# Nanobody design against a Bacteroidota polymerase nucleotidyl transferase domain-containing protein

Target sequence: MQKQENITNKIKEKVKNIDTMATVILYGSRARGDFKINSDWDILILTPEPVNFKTEEKFSYPLYELEWETGNIISVLVKSKQEWESPKYKVTPLYQNIKKEGIKL

Starting nanobody (both chains numbered sequentially): QVQLVESGGGLVQAGGSLRLSCAASGLTVDDYTLGWFRQAPGKEREFVAAIDFLGGTEYADSVKGRFTISRDNSKNTQYLQMNSLKPEDTAVYYCAATLVWNGLEPSDYKYWGQGTQVTVSS

A model of the two together, with the target as the first chain:
Amino acid sequence: MQKQENITNKIKEKVKNIDTMATVILYGSRARGDFKINSDWDILILTPEPVNFKTEEKFSYPLYELEWETGNIISVLVKSKQEWESPKYKVTPLYQNIKKEGIKL
Amino acid sequence: QVQLVESGGGLVQAGGSLRLSCAASGLTVDDYTLGWFRQAPGKEREFVAAIDFLGGTEYADSVKGRFTISRDNSKNTQYLQMNSLKPEDTAVYYCAATLVWNGLEPSDYKYWGQGTQVTVSS
């Protein structure tokens, strides 16, 4: 529990240093509590801005560095808030699963 | 130390309206999923409405179209507007807050208010 809080706090700090308006959501087995020893830290980042290659790198690169520093596997999904909350995404199993199990960091 | 304080409950005739307020301190309402639950005598606490940290809303089927949940970030307060009230809506209403995105069950919620009585007379 304490190690899980430490890595999630570091993830939150890295993202907030880039954009204080970004939303950081933990999902997957780490959020459900049924993770295995080497399970990914599945992270959804919702930004107020449109997402392109530069936006994705801006968020994912510092988390890649954190992955290297800590030996954790961090899987990052970066989406604009508008796109994620659109009808197109809301009907997808991915959206529904993340909403069902997601925990805001 | 998080506190949630409900207000706005009371006695109202069937067909009437009430607006419940839930003022928060120790947390920022737009960072949380905020919920309303109710408990009638002899029954389990049941879900009424929620507004998540992205602004999405969920309602119990029994209140859809009559109740509206909202929040005002500048006042750090959430609201439940209750229209077309029925005697079946009589209950103690509780506000609650959680970091769980889809908070539909009482067990999903960490912080709770003390409750406010709503009584709907026929």

All structures and outcomes described here come from computation, and no affinity was measured.

## 1. Mutant W101D

The swap W101D was predicted to be severely damaging relative to the starting nanobody, which served as the initial reference. In CDR3, W101 had rested against target I25, W84, I98 and K99, while its backbone hydrogen-bonded to that of target G102. The mutant could not be placed reliably on the target. A short, charged aspartate was probably a poor replacement for a large ring in this mostly hydrophobic site.

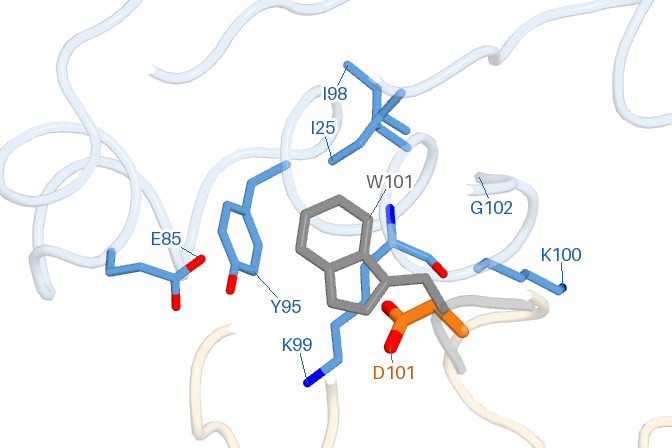
W101D laid onto the reference pose near target I25, I98 and K99, with the old side chain gray, the new one orange and target residues blue. These views use one predicted model apiece and draw its polar contacts as dashes; the discussion ignores those that don't recur across predictions.

## 2. Mutant L54R, L99F, N102K

Together, L54R, L99F and N102K were predicted to impair binding greatly. In the reference, CDR2 residue L54 lay against target L46, K81 and E85. In CDR3, L99 made a backbone hydrogen bond with target K104, and N102 touched target K99. No dependable pose emerged. Placing positive charges beside target lysines may have contributed, but the swaps were not separated.

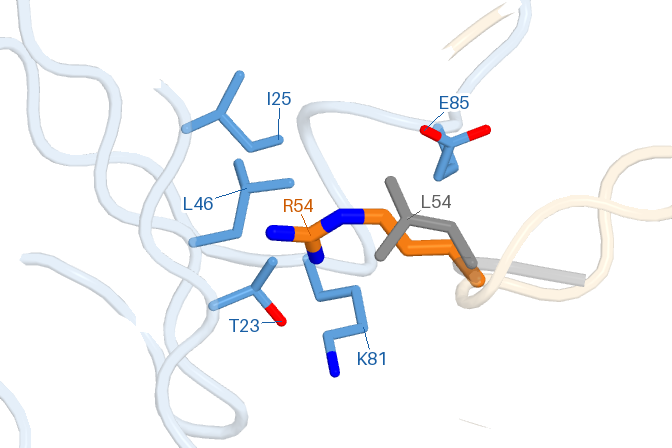
L54R laid onto the reference pose near target L46, K81 and E85.

## 3. Mutant D52I

D52I was expected to reduce affinity sharply. This CDR2 aspartate had formed a salt bridge with target K99, and with isoleucine in its place the binding mode became uncertain. Since isoleucine cannot pair with a charge, the result suggested that the salt bridge helped anchor the loop.

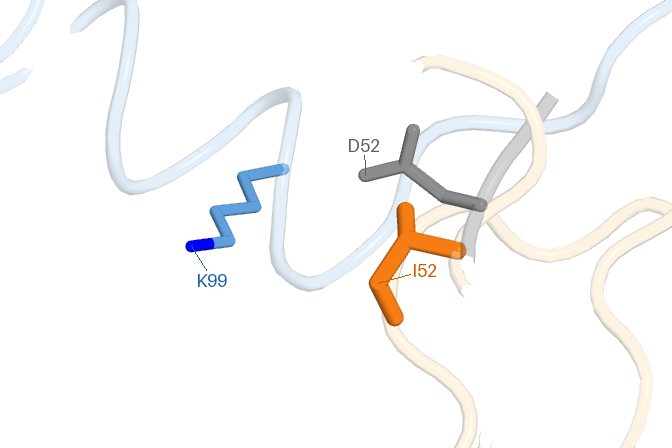
D52I beside target K99.

## 4. Mutant V100L

V100L was predicted to be harmless, with no clear benefit, and the reference was kept. The CDR3 valine had only grazed target G102, whereas leucine reached target I103. Binder L99 also settled against target K104, but binder D31 lost its hydrogen bond to that residue's backbone. Extra hydrophobic contact here apparently brought no net gain.

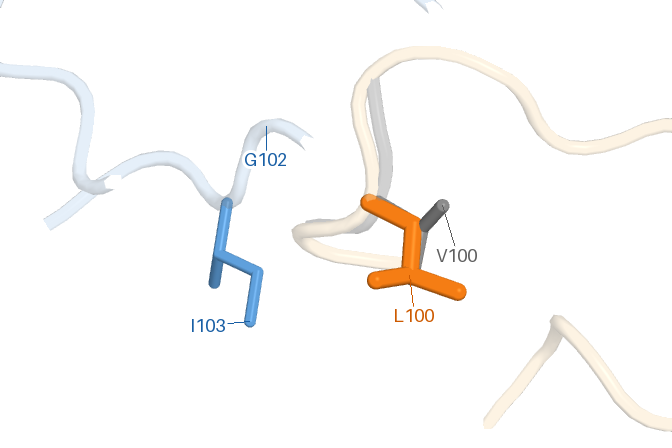
V100L beside target G102 and I103.

## 5. Mutant D31G, L99W, V100Y

The combination of D31G, L99W and V100Y was predicted to destabilize the complex. Both new rings leaned on target I103, the backbone bond from position 99 to target K104 survived, and binder N102 gained contact with target K100. In CDR1, however, glycine gave up the salt bridge and hydrogen bond that D31 had made with K104. That loss may have outweighed the added packing, although no swap was tested alone.

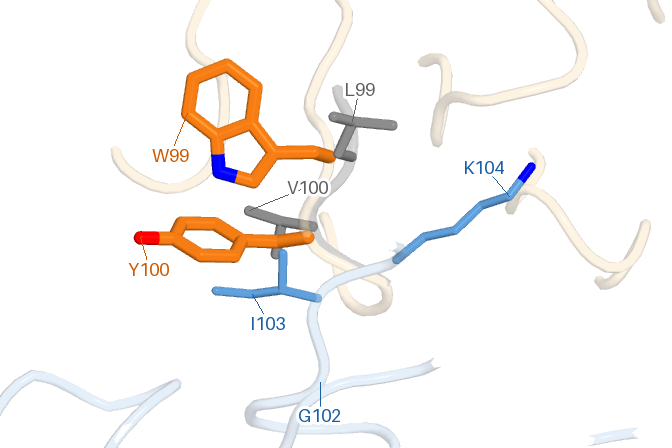
L99W and V100Y near target G102, I103 and K104.

## 6. Mutant F53L, L99R, V100L

F53L, L99R and V100L were jointly predicted to be very harmful. The CDR2 ring of F53 had covered target T23, I25 and K104, and the mutant had no trustworthy pose. Because V100L had been tolerated alone, suspicion fell on the loss of that ring, on an arginine placed near target K104, or on both.

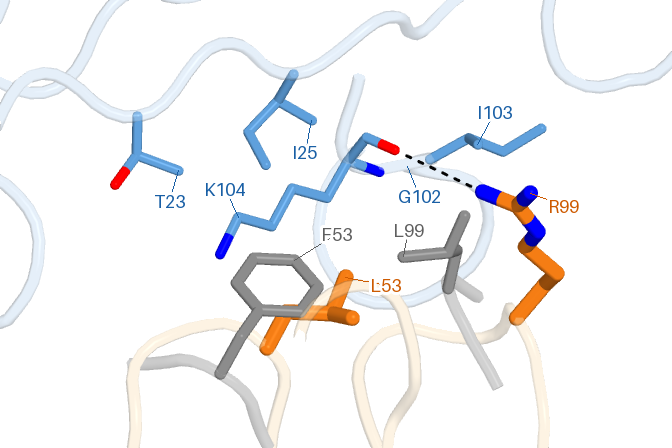
L99R and F53L near target T23, I25 and K104.

## 7. Mutant D30S, N102E, K110D

D30S, N102E and K110D were together predicted to improve binding, and this mutant became the reference. Where N102 had simply touched target K99, E102 lay against both K99 and K100 and made a backbone hydrogen bond with K99. Binder D31 lost its hydrogen bond to the backbone of target K104 but kept the salt bridge.

Positions 30 in CDR1 and 110 in CDR3 made no lasting target contact before or after. An acid beside target lysines was a plausible source of the gain, but the more negative overall charge could also have mattered, and no single swap could be credited.

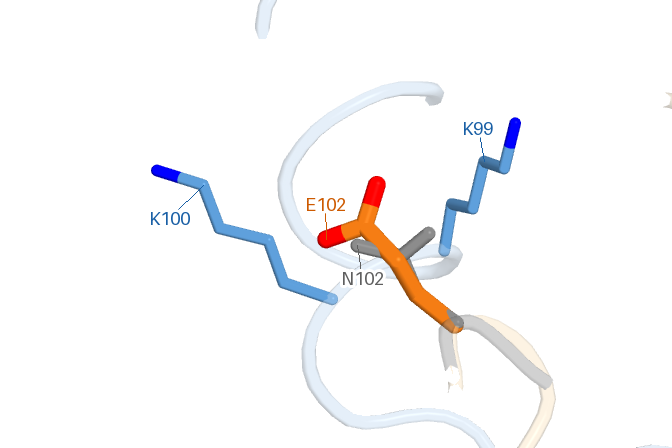
N102E beside target K99 and K100.

## 8. Mutant D31G, F53I, L99F

Combining D31G, F53I and L99F was expected to reduce affinity drastically. The swaps removed the D31 salt bridge to target K104, took away the ring over target T23 and I25, and enlarged the residue whose backbone bonded to K104. The complex could not be modelled with confidence, perhaps because so much around K104 changed at once.

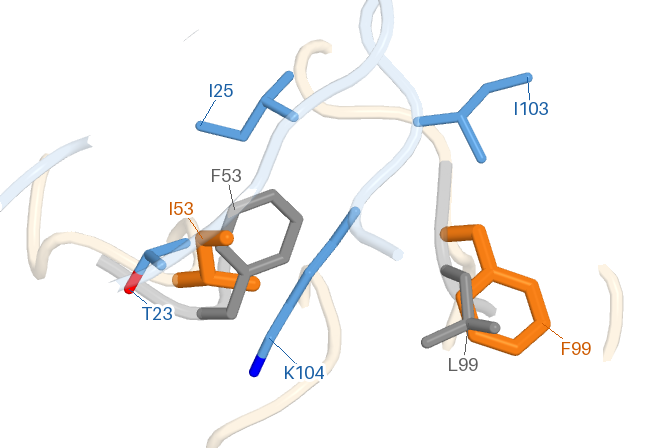
F53I and L99F near target T23, I25, I103 and K104.

## 9. Mutant L99E

L99E was predicted to be damaging. Glutamate preserved the backbone hydrogen bond with target K104 and gained no salt bridge to it. With the contacts unchanged, the cause of the decline was unclear.

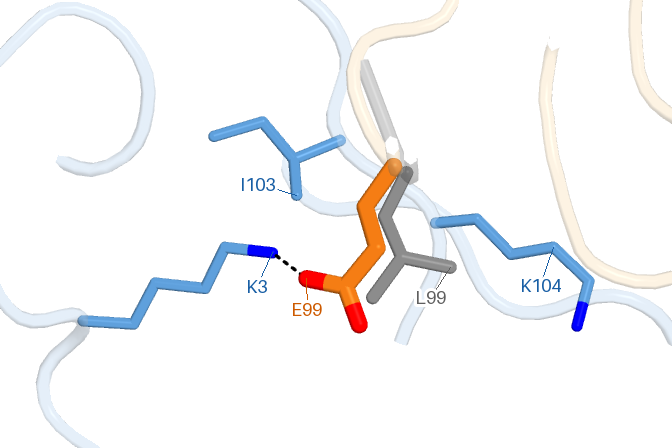
L99E near target K3, I103 and K104.

## 10. Mutant V100R

V100R was predicted to be advantageous and was carried into the new reference. Valine had brushed target G102, and arginine extended this light contact to target E101 and I103. A long, positive side chain may have suited the exposed edge near the acidic E101, but no salt bridge appeared, and such faint contacts explained little.

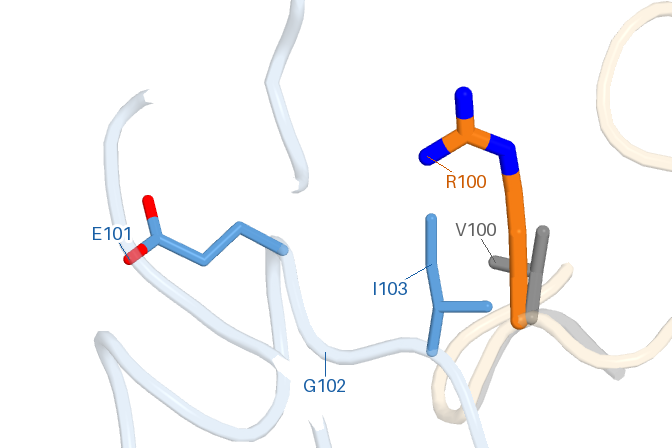
V100R near target E101, G102 and I103.

## 11. Mutant W101Y

The swap W101Y was predicted to stabilize the complex, so it too joined the reference. Tyrosine retained the packing against target I25, I98, K99 and G102, along with the backbone bond to G102. It gave up tryptophan's contact with target Y95, and hydrogen-bonded to target W84 instead of merely resting on it. The phenol ring seemed to satisfy a polar partner while still covering the hydrophobic surface. The gain came even though binder D52 now sat close to the like-charged target E85.

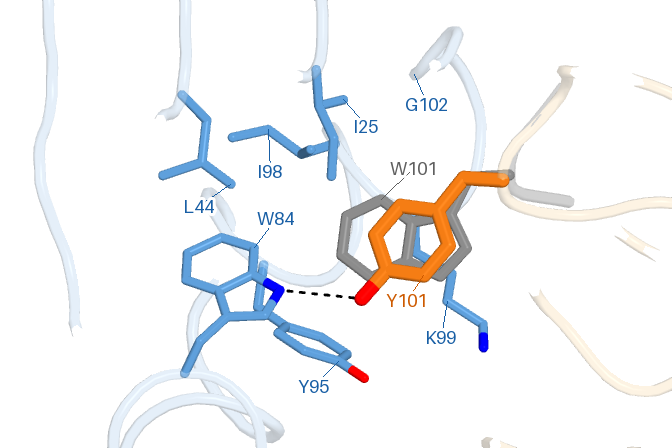
W101Y among target I25, W84, Y95, I98 and K99.

## 12. Mutant L99E

In the updated reference, L99E was predicted to be tolerated, but it offered no advantage and was not retained. The backbone bond to target K104 again persisted, while binder D52 no longer lay close to target E85. Relief of that repulsion might have offset a cost of glutamate. The contrast with mutant 9 suggested that the swap's effect depended on the surrounding sequence.

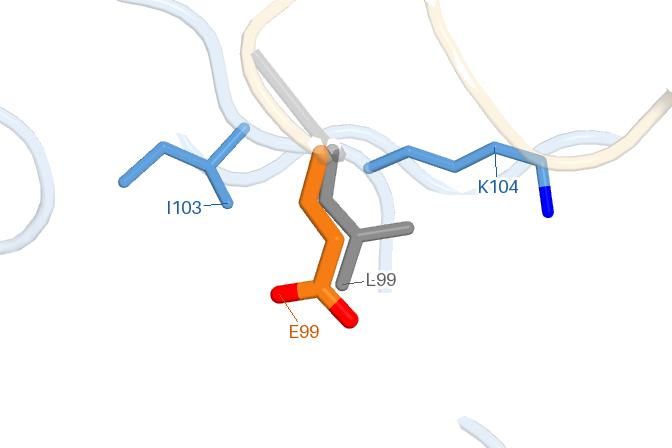
L99E near target I103 and K104.

## 13. Mutant F53E

F53E was predicted to impair binding severely. Phenylalanine had spanned target T23, I25 and K104, and its replacement left no credible pose. Although glutamate could in principle pair with K104, this patch appeared to need nonpolar cover more than another charge.

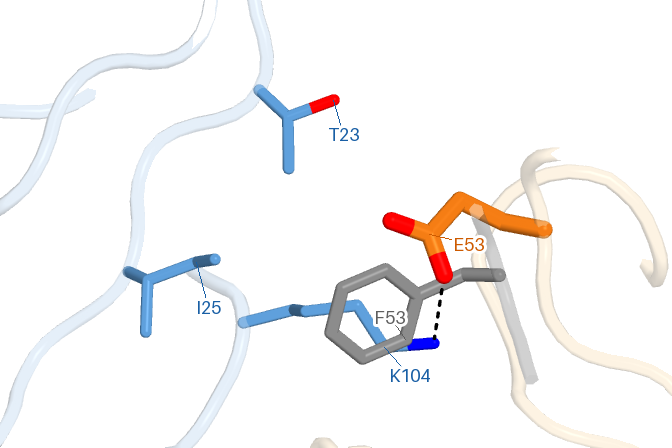
F53E near target T23, I25 and K104.

## 14. Mutant Y101K

Y101K was predicted to be highly damaging. Lysine kept the backbone bond to target G102 and contact with K99 and G102, but lost the packing against I25 and I98 and the hydrogen bond to W84. Elsewhere, binder E102 gained a salt bridge to target K99, and binder D52 drew away from target E85. Neither apparently compensated for leaving the hydrophobic site uncovered.

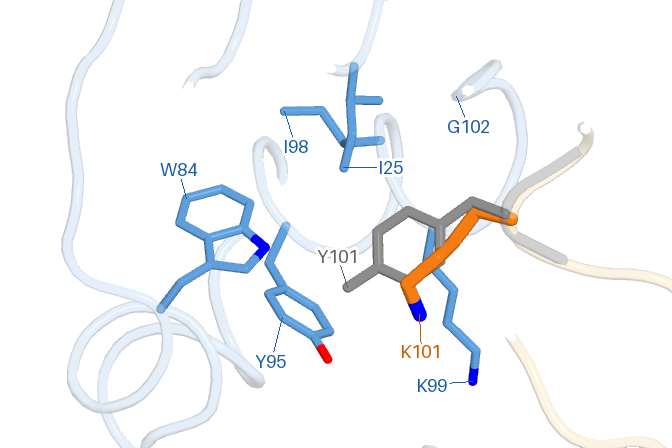
Y101K among target I25, W84, I98 and K99.

## 15. Mutant D52E, R100A, E102L

D52E, R100A and E102L were collectively predicted to be harmful. E52 behaved like aspartate, bridging to target K99 while remaining near target E85. In the current reference R100 hydrogen-bonded to the backbone of target K100, whereas alanine only skimmed G102 and I103. L102 still touched target K99 but lost the backbone bond to it and the contact with K100. The weakened CDR3 contacts offered the likeliest explanation, although the individual costs remained unknown.

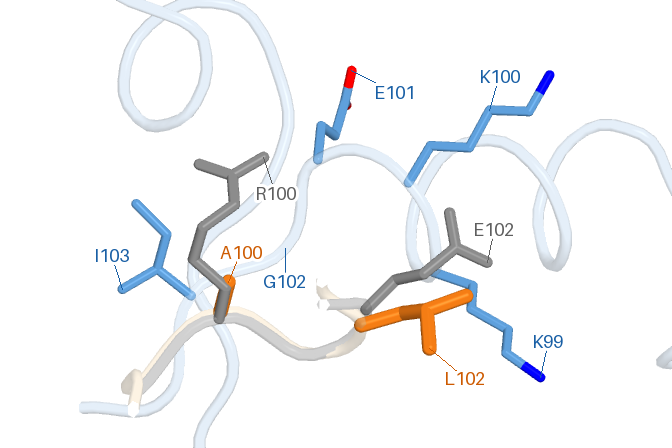
E102L and R100A along target K99, K100, E101, G102 and I103.

## 16. Mutant Y101F

Y101F was expected to reduce affinity. Phenylalanine maintained contact with target I98, K99 and G102, including the backbone bond, and binder D52 was no longer near target E85. However, the hydrogen bond to target W84 and the contact with I25 disappeared. Since the swap removed only a hydroxyl, it pointed to that group as a real contributor, possibly one that also held the ring in position.

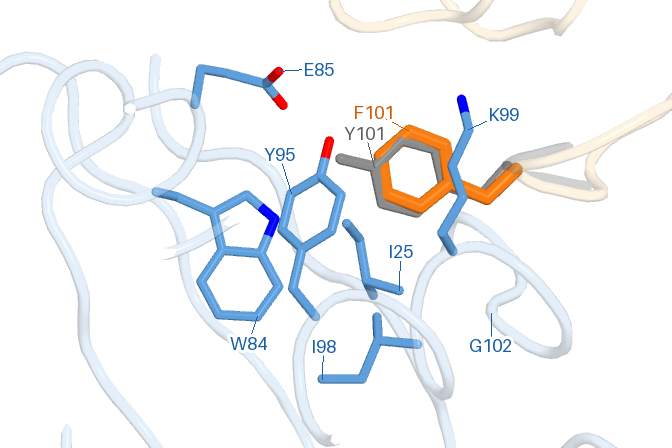
Y101F among target I25, W84, I98 and K99.

## 17. Mutant R100K

R100K was predicted to leave binding essentially unchanged, and arginine was retained. The new lysine touched target G102 and I103 only lightly and lacked arginine's hydrogen bond to the backbone of target K100. That bond therefore seemed dispensable, and the length or positive charge shared by these side chains probably mattered more.

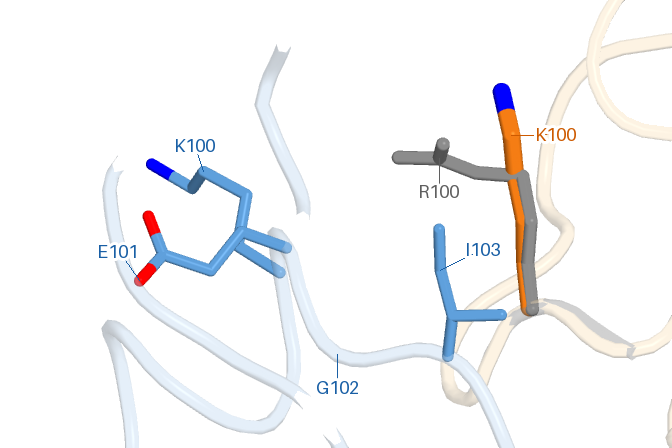
R100K near target K100, E101, G102 and I103.

## 18. Mutant D31N, F53Y, Y101I

D31N, F53Y and Y101I were together predicted to destabilize the complex greatly. N31 replaced the salt bridge to target K104 with a hydrogen bond and packing. Y53 hydrogen-bonded to the K104 backbone but left target T23 and I25, while I101 preserved tyrosine's packing without its bond to target W84.

Binder L54 also lost target T23 and K81, and binder D52 moved away from target E85, while binder L99 and R100 gained contact with target K104 and I103, respectively. The pattern suggested that CDR2 had loosened its hold, though no single swap could be blamed.

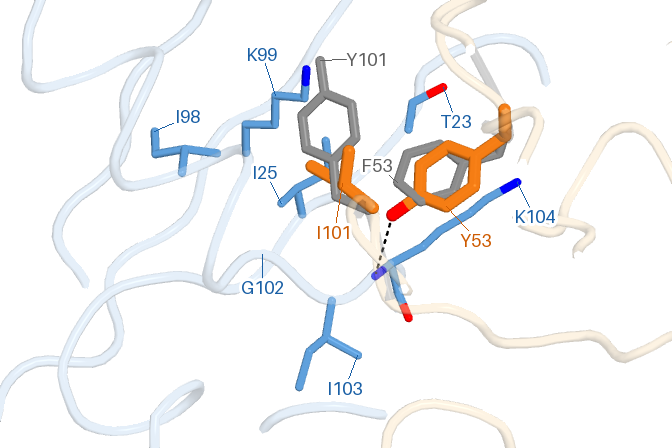
Y101I and F53Y near target T23, I25, I98 and K104.

## 19. Mutant Y101E

Y101E was predicted to impair binding. The glutamate kept the backbone bond to target G102 and contact with K99, but lost I25, I98 and the bond to W84. It also approached the like-charged target E85, from which binder D52 withdrew, and binder L54 lost target T23. As with aspartate and lysine, a charged side chain seemed unable to replace the ring.

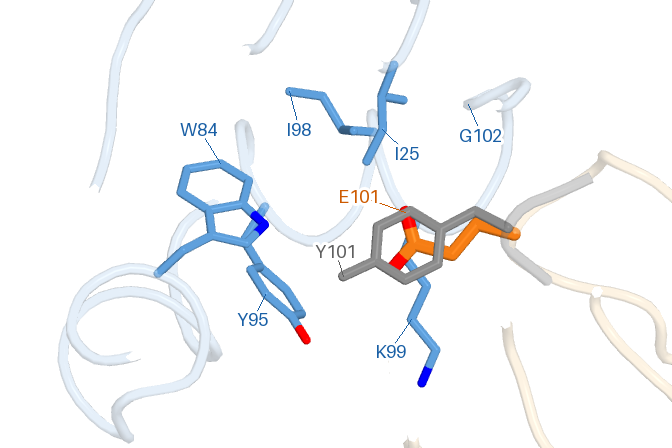
Y101E among target I25, W84, I98 and K99.

## What the predictions favored

The best design was mutant 11, which carried D30S, V100R, W101Y, N102E and K110D. It had a confidently modelled interface and was predicted to bind far better than the starting nanobody.

Final sequence: QVQLVESGGGLVQAGGSLRLSCAASGLTVSDYTLGWFRQAPGKEREFVAAIDFLGGTEYADSVKGRFTISRDNSKNTQYLQMNSLKPEDTAVYYCAATLRYEGLEPSDYDYWGQGTQVTVSS

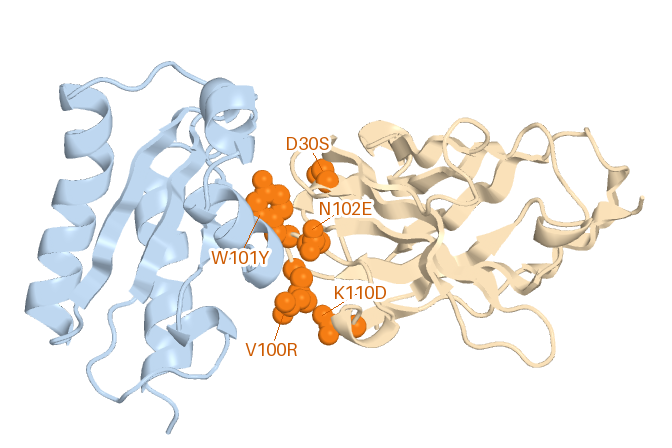
The final complex, with the target pale blue, the nanobody pale orange and side chains that differ from the start as orange spheres.

The predictions favored an aromatic residue at binder position 101, covering target I25 and I98. Tyrosine, which could hydrogen-bond to target W84, did best. In CDR2, they supported phenylalanine at 53 over target T23 and I25, and an acid at 52 paired with target K99. Aspartate at 31, leucine at 54 and glutamate at 102 also belonged to the favored interface, though they were varied only in combinations.

Backbone hydrogen bonds from binder positions 99, 101 and 102 to target K104, G102 and K99 held CDR3 in place. No swap improved on leucine at 99, while position 100 favored a long, positive side chain, either arginine or lysine.

The changes to avoid were charges at 53 or 101, loss of the acid at 52, and removal of the tyrosine hydroxyl at 101. Added hydrophobic contact with target I103 brought no evident reward. Overall, the models favored rings on the target's hydrophobic patch, with acids reserved for the lysines around its rim.